The surface this nanobody covered was a largely helical patch on a MerR family transcriptional regulator from Pseudomonadota, where arginines lay beside methionine, tyrosine and leucine side chains. All the structures and binding outcomes here were computed, not measured.

Target: MKIGELAERTGISVRMLRYYEAEGLLRPTRTGSGYRDFSEADAETAQRIRLLGSAGLNLRTIQQLLPCVQSDHPLFTPCDDLRRILTEQIELFDRRIEILNQSRSILAGFLSSAS

Starting nanobody: QVQLQESGGGLVQAGGSLRLSCAASGGTVSEYNMAWFRQAPGKAREFAAGIFAESGYTDYEDSVKGRFTISRDNAKNTMYLQMNSLKPEDTAVYYCAAVLSRGVGGGLDEEDMAYWGKGTQVTVSS

Predicted structure:
């Protein structure tokens, strides 16, 4: 399929799809006329990139994860790196939550002394 | 938060060159997806060129590809648009725009942009 059809099917803008291709996350074939030809697998990959991005991961982290999440069959996609990367990202979120909890506690303390 | 100020517009003959600047204050340009949009008289504003914060990847509207070059100077906190081989069709008000790239999927499209400059006029005479 052409990039315009891929954009319509995935809900991802043409500029974002070009960005994914430029970063090596999508690798369409070229037609005889030189246009990009995206497969159904490319559409699935694009949707996974968007899902991981919505979880707050940057493209470099997504590049590391894609080999692990592109296969339904784990035997030939070793994902020790996947577990490590996800653990590190969760730890970063836990630290952000801890800071927010501390800030909330400070404000709650001021509120209780202001009565 | 970030304030954007364009400069470098003016009147130029066809075939000439101009360099637009977009100076940022209140924020660091390296954290923003940034783009130039242009609005010709009586037409909708449209994308001309953009640069992604994370990788520095650039994208261009087809009609300006090969003639326009977007770049960033982080030390000066400024984005540039080098416009070469200018045509009368390039006549427009040029706006710089920005959106934070972190934490929420950022783009380069007009609807993604959170901050806008006031615009600078570029007029290309035949």
């Amino acid at each position: 399929m052409k990039i315009g059809e891929l954009a319509e099917r995935t809900g991802i803008s043409v500029r974002m799809l070009r960005y994914y291709e430029a970063e090596g996350l999508l690798r369409p074939t070229r037609t005889g006329s030189g246009y990009r030809d995206f497969s159904e697998a490319d559409a699935e990959t694009a949707q996974r990139i968007r899902l991981l991005g919505s979880a707050g991961l940057n493209l470099r982290t997504i590049q590391q994860l894609l080999p692990c999440v592109q296969s339904d069959h784990p035997l030939f996609t070793p994902c020790d790196d996947l577990r490590r990367i996800l653990t590190e990202q969760i730890e970063l979120f836990d630290r952000r939550i801890e800071i927010l909890n501390q800030s909330r506690s400070i404000l709650a303390g001021f509120l209780s002394s202001a009565s | 938060q970030v304030q954007l100020q364009e400069s470098g517009g003016g009147l130029v003959q066809a075939g000439g060159s101009l360099r637009l600047s977009c100076a940022a204050s209140g924020g660091t340009v390296s954290e923003y997806n940034m783009a130039w949009f242009r609005q010709a008289p009586g037409k909708a504003r449209e994308f001309a060129a953009g640069i992604f914060a994370e990788s520095g990847y650039t994208d261009y509207e087809d009609s300006v590809k090969g003639r326009f070059t977007i770049s960033r100077d982080n030390a000066k906190n400024t984005m540039y648009l080098q416009m070469n081989s200018l045509k009368p069709e390039d006549t427009a008000v040029y706006y710089c725009a920005a959106v934070l790239s972190r934490g929420v999927g950022g783009g380069l499209d007009e609807e993604d942009m959170a901050y806008w400059g006031k615009g600078t006029q570029v007029t290309v005479s035949s």

Numbering is sequential along each chain, with no antibody scheme. Initially, the binder's CDR2 did most of the touching: F52, S55 and Y57 surrounded target Y19, E54 reached target N58 and L59, and D59 paired with target R15 and R18. Framework F47 and CDR3 D109 also met target R15. Each variant was compared with its parent, the best design up to that point.

## Position 108

Think of L to I at position 108 as a predicted upgrade to binding. In CDR3, leucine had only grazed target R15, whereas isoleucine rested against it, perhaps because its earlier branch suited the arginine's aliphatic stretch. Although binder D59 lost its salt bridge to that arginine, this variant became the parent.

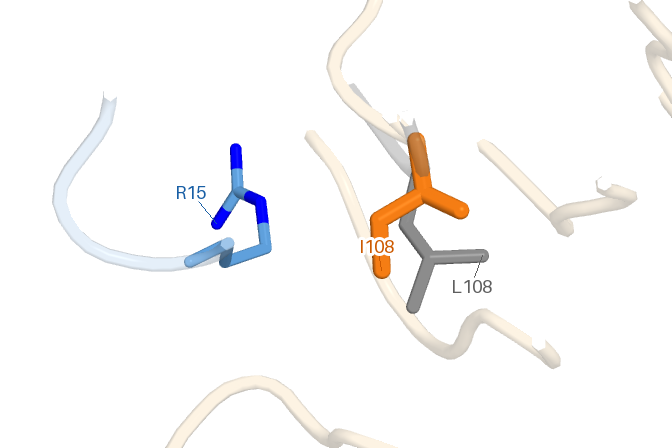
L to I at position 108 beside target R15, with the old side chain gray, the new orange and the target blue. In every panel, a dashed line is a polar contact in that particular model; the text counts only contacts that most of the models share.

## Positions 55, 57 and 59

S to W at position 55, Y to D at 57 and D to Q at 59 were predicted to leave the binder far less able to bind. No reliable pose emerged. The old CDR2 residues had hydrogen-bonded to target E23, covered target Y19 and A22, and paired with target R18, so all of that was put at risk together.

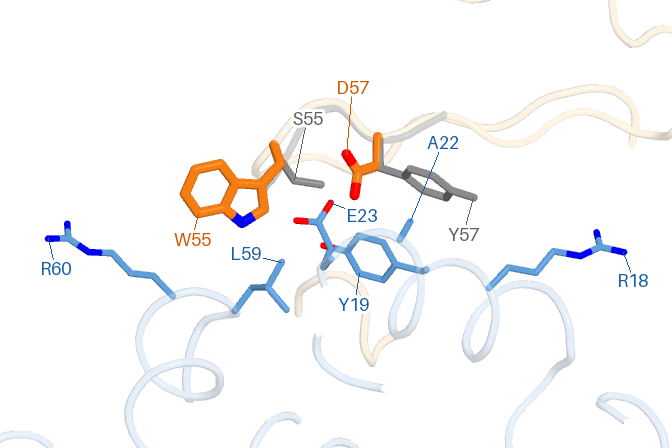
S to W at position 55 and Y to D at 57, laid onto the parent's pose near target Y19, A22 and E23.

## Positions 55, 57 and 107

The computed outcome of S to P at position 55, Y to F at 57 and G to R at 107 was a greatly destabilized complex. The binder could not be placed with confidence. Proline lacks the hydroxyl that had bonded to target E23, and arginine may have crowded target M16, but neither was tested alone.

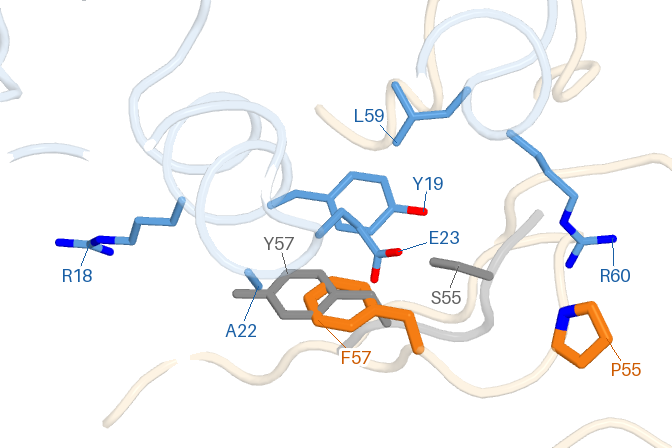
S to P at position 55 and Y to F at 57, near target Y19, A22 and E23.

## Positions 52, 57 and 106

With F to V at position 52, Y to L at 57 and G to F at 106, the modelled binder held the target far less firmly. Its placement was uncertain. Removing the rings that lay against target M16, Y19 and A22 could have hurt, as could the bulk at 106.

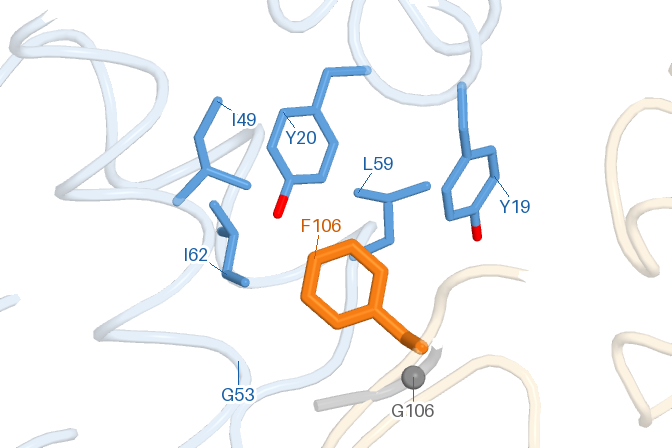
G to F at position 106, with target Y19, Y20 and I49.

## Positions 55 and 104

S to T at position 55 with V to L at 104 counted as a predicted upgrade. Threonine traded serine's hydrogen bond to target E23 for one to target Y19 and leaned on both. Valine had made no lasting contact, but leucine reached from CDR3 to target Y19, L59 and I62, with a main-chain hydrogen bond to target L57. Its extra length plausibly suited that hydrophobic patch. Both mutations were carried forward, sharing the credit.

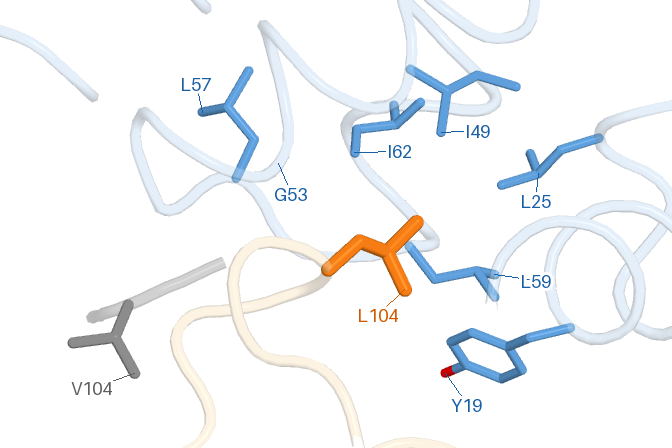
V to L at position 104 near target Y19, L59 and I62, with the old binder laid onto the new pose.

## Position 55

T to M at position 55 was expected to leave the binder less able to bind. Methionine touched target E23 and L59 but gave up the hydrogen bond and packing with target Y19. Gains elsewhere, including a salt bridge from framework E61 to target R15, apparently did not compensate.

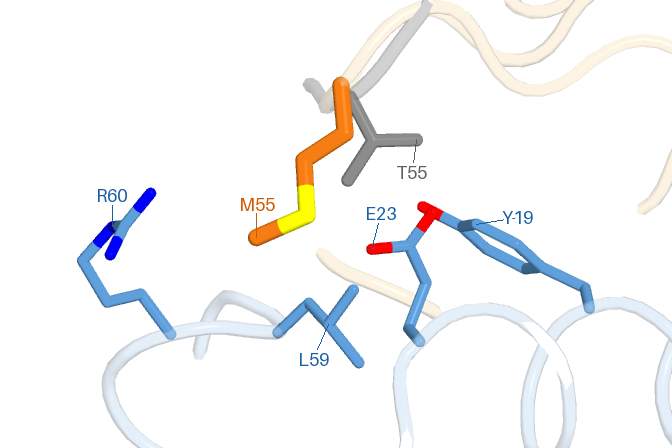
T to M at position 55, with target Y19, E23 and L59.

## Positions 100 and 102

L to R at position 100 with R to V at 102 left the complex's predicted stability about unchanged, and the parent stayed. Both CDR3 sites seemed peripheral: 100 never engaged the target steadily, and 102 only skimmed target G53 and G56, plus target R96 once it was valine.

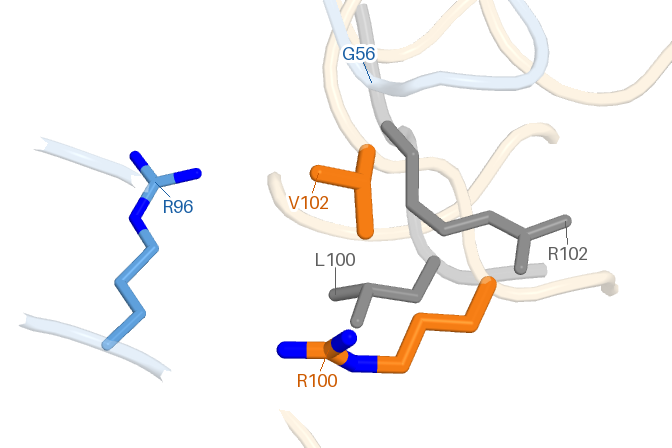
L to R at position 100 and R to V at 102, with target G56 and R96.

## Positions 57, 105 and 108

With Y to H at position 57, G to K at 105 and I to Q at 108, the binder's predicted grip loosened. Histidine kept target Y19 but lost A22, lysine lost glycine's main-chain hydrogen bond to target G53, and the more polar glutamine hardly reached target R15. Any of these could have contributed.

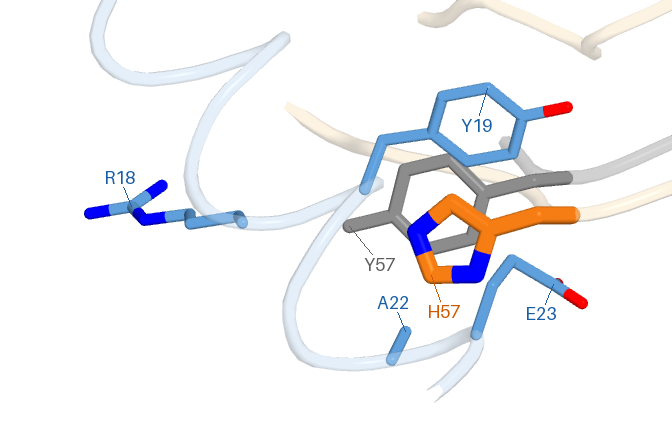
Y to H at position 57, with target Y19 and A22.

## Position 55 again

Think of T to I at position 55 as a large predicted downgrade. Isoleucine is branched like threonine and still lay against target Y19 and E23, but had no hydroxyl for the hydrogen bond. Neighbouring binder E54 also lost its hold on target N58 and L59, suggesting that the larger side chain disturbed the loop.

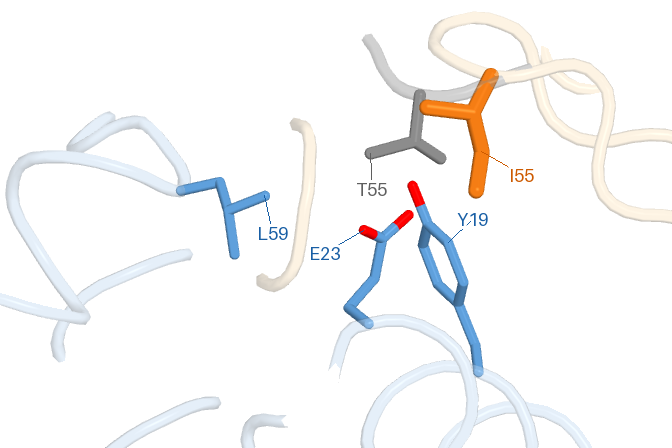
T to I at position 55, with target Y19, E23 and L59.

## Positions 52, 55 and 106

F to T at position 52, T to M at 55 and G to T at 106 left the modelled binder far less able to bind. Position 52 lost target M16 and position 55 lost target Y19, while 106 remained marginal. The drop exceeded that of methionine alone, possibly because threonine could not cover what the phenyl ring had.

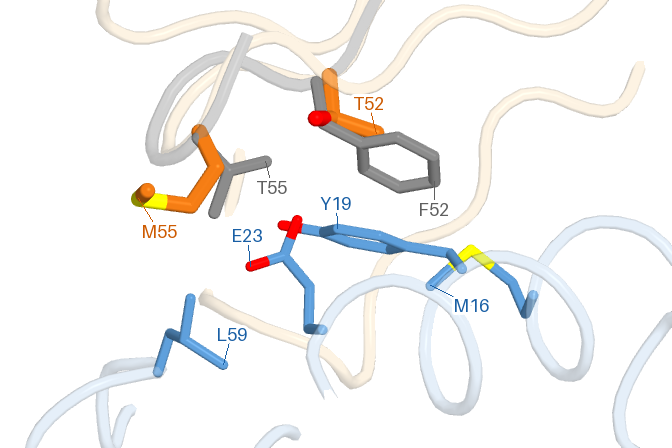
F to T at position 52 and T to M at 55, with target M16, Y19 and E23.

## Position 109

The computed outcome of D to G at position 109 was a less stable complex. This CDR3 carboxylate had hydrogen-bonded to target S13 and formed a salt bridge with target R15. Glycine did neither, and binder D59 pairing with that arginine again was apparently no substitute.

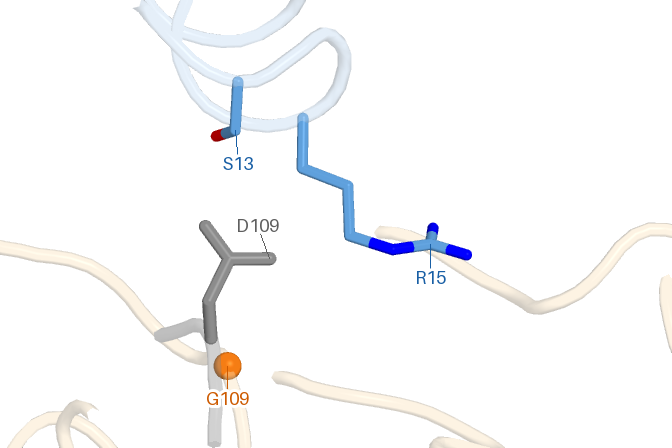
D to G at position 109, with target S13 and R15.

## Positions 31, 57 and 100

With E to R at position 31, Y to H at 57 and L to R at 100, the binder was predicted to hold the target more firmly, and this became the parent. Neither arginine, in CDR1 or CDR3, made sustained contact, and histidine covered target Y19 and A22 as tyrosine had, so direct contacts did not explain the gain. Elsewhere, binder E54 released target N58 and L59, while binder L104 added packing against target Y20 and L25 and a backbone hydrogen bond to Y20. The binder may have seated differently.

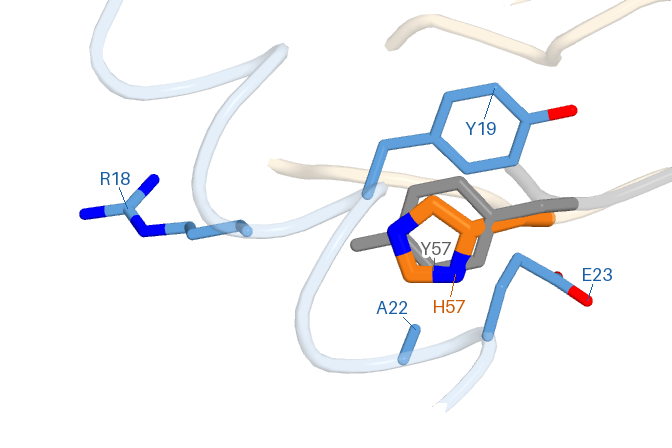
Y to H at position 57, with target R18, Y19 and A22.

## Position 103

G to A at position 103 amounted to a predicted downgrade. Glycine had brushed target M16, and alanine settled against target N58, but binder L104 lost its backbone bond to target Y20. Glycine's flexibility may have helped CDR3 position that leucine.

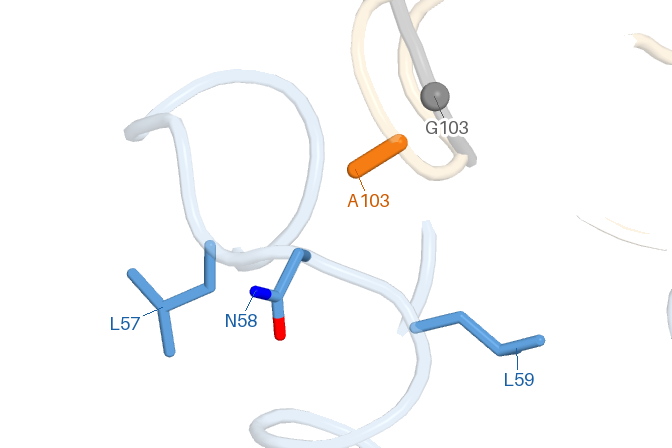
G to A at position 103, with target L57, N58 and L59.

## Positions 52, 54 and 103

F to L at position 52, E to M at 54 and G to E at 103 were expected to leave the binder much less able to bind. There was no trustworthy pose to interpret. Of the old residues, only F52 had made substantial contact, with target M16 and Y19, though 103 had already proved sensitive.

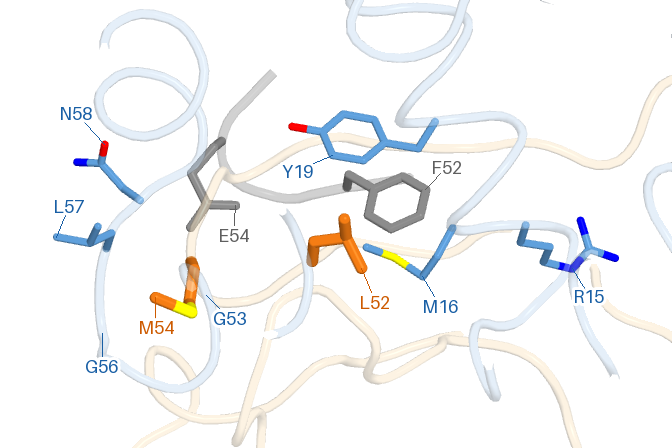
F to L at position 52 and E to M at 54, with target M16, Y19 and N58.

## Positions 55, 102 and 104

T to S at position 55, R to S at 102 and L to V at 104 destabilized the modelled complex. Serine at 55 bonded to target E23 in place of Y19, and 102 lost a faint contact. Valine only skirted the target, seemingly too short for the hydrophobic pocket that leucine had occupied.

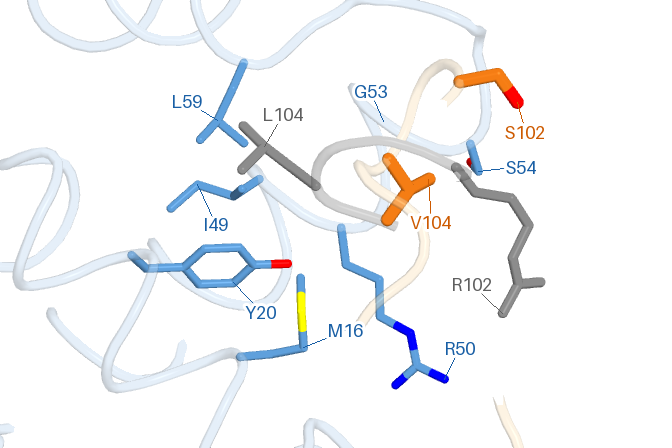
L to V at position 104 and R to S at 102, with target Y20, I49 and G53.

## Positions 57 and 111

With H to Y at position 57 and E to P at 111, the binder was predicted to hold on about as firmly, and the parent was kept. Either ring covered target Y19 and A22, while CDR3 position 111 made no persistent contact before or after.

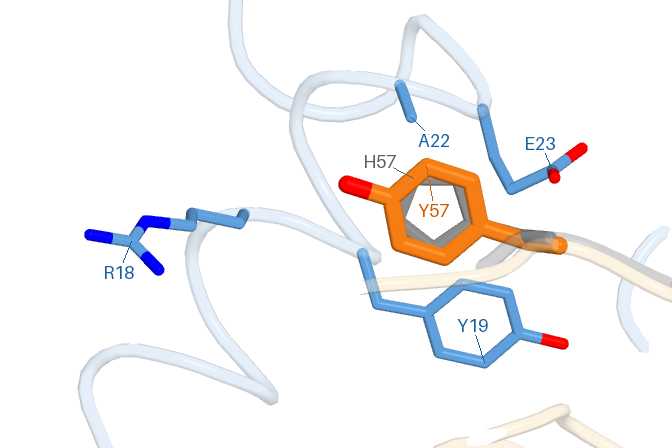
H to Y at position 57, with target Y19 and A22.

## Positions 54 and 104

Think of E to D at position 54 with L to F at 104 as a predicted downgrade. Position 54 stayed marginal. Phenylalanine kept leucine's packing partners and added target E23 and N58, while the backbone hydrogen bond moved from target Y20 to L57. The contacts offered no clear explanation, though the ring may have fitted less comfortably.

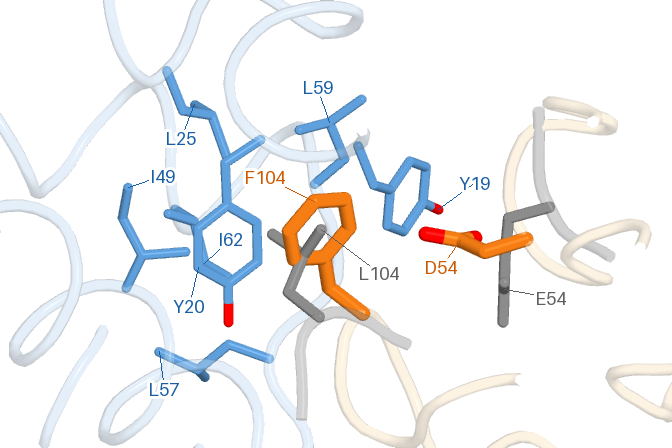
L to F at position 104 and E to D at 54, with target Y19, Y20 and L57.

## Positions 52, 104 and 106

F to L at position 52, L to I at 104 and G to R at 106 were predicted to leave the binder far less able to bind. No dependable pose was found. The variant removed the ring from target M16 and Y19, reshaped the pocket residue and put a bulky charge where glycine had grazed target M16, so the cause remained unresolved.

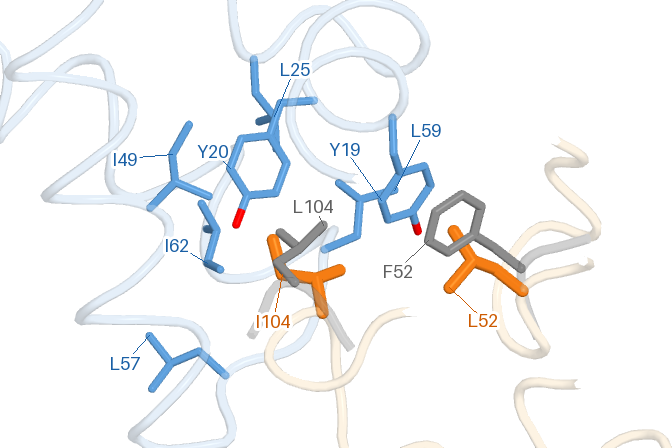
L to I at position 104 and F to L at 52, with target Y19, Y20 and L59.

## The resulting design

The best design carried E to R at position 31, S to T at 55, Y to H at 57, L to R at 100, V to L at 104 and L to I at 108. Its predicted binding was far better than the starting design's, with moderate confidence in the interface.

Final nanobody: QVQLQESGGGLVQAGGSLRLSCAASGGTVSRYNMAWFRQAPGKAREFAAGIFAETGHTDYEDSVKGRFTISRDNAKNTMYLQMNSLKPEDTAVYYCAAVRSRGLGGGIDEEDMAYWGKGTQVTVSS

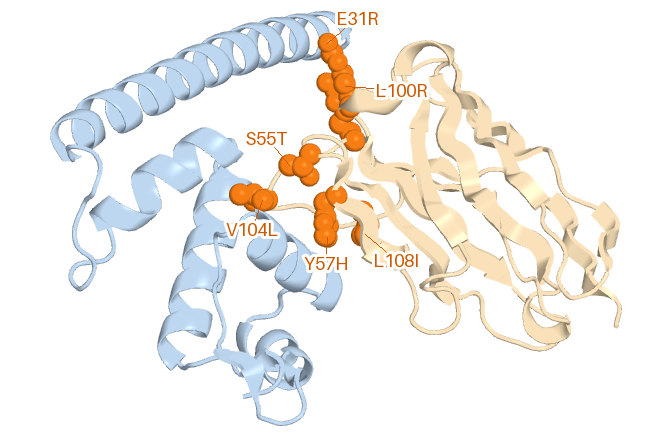
The final complex, with the target pale blue, the binder pale orange and the mutated side chains as orange spheres.

The predictions favored surrounding target Y19 with a phenylalanine at binder position 52, a small hydroxyl-bearing threonine at 55, and histidine or tyrosine at 57. Leucine at 104 best suited the pocket lined by target Y19, Y20, L25, I49, L59 and I62. Target R15 took packing from binder F47 and I108 and salt bridges from binder E61 and D109, while binder D59 paired with target R18.

They argued against larger nonpolar residues at 55, losing the acid at 109 and replacing glycine at 103. Every variant that replaced binder F52 or a glycine at 105 to 107 also fared worse in predicted binding, although those mutations always came with others.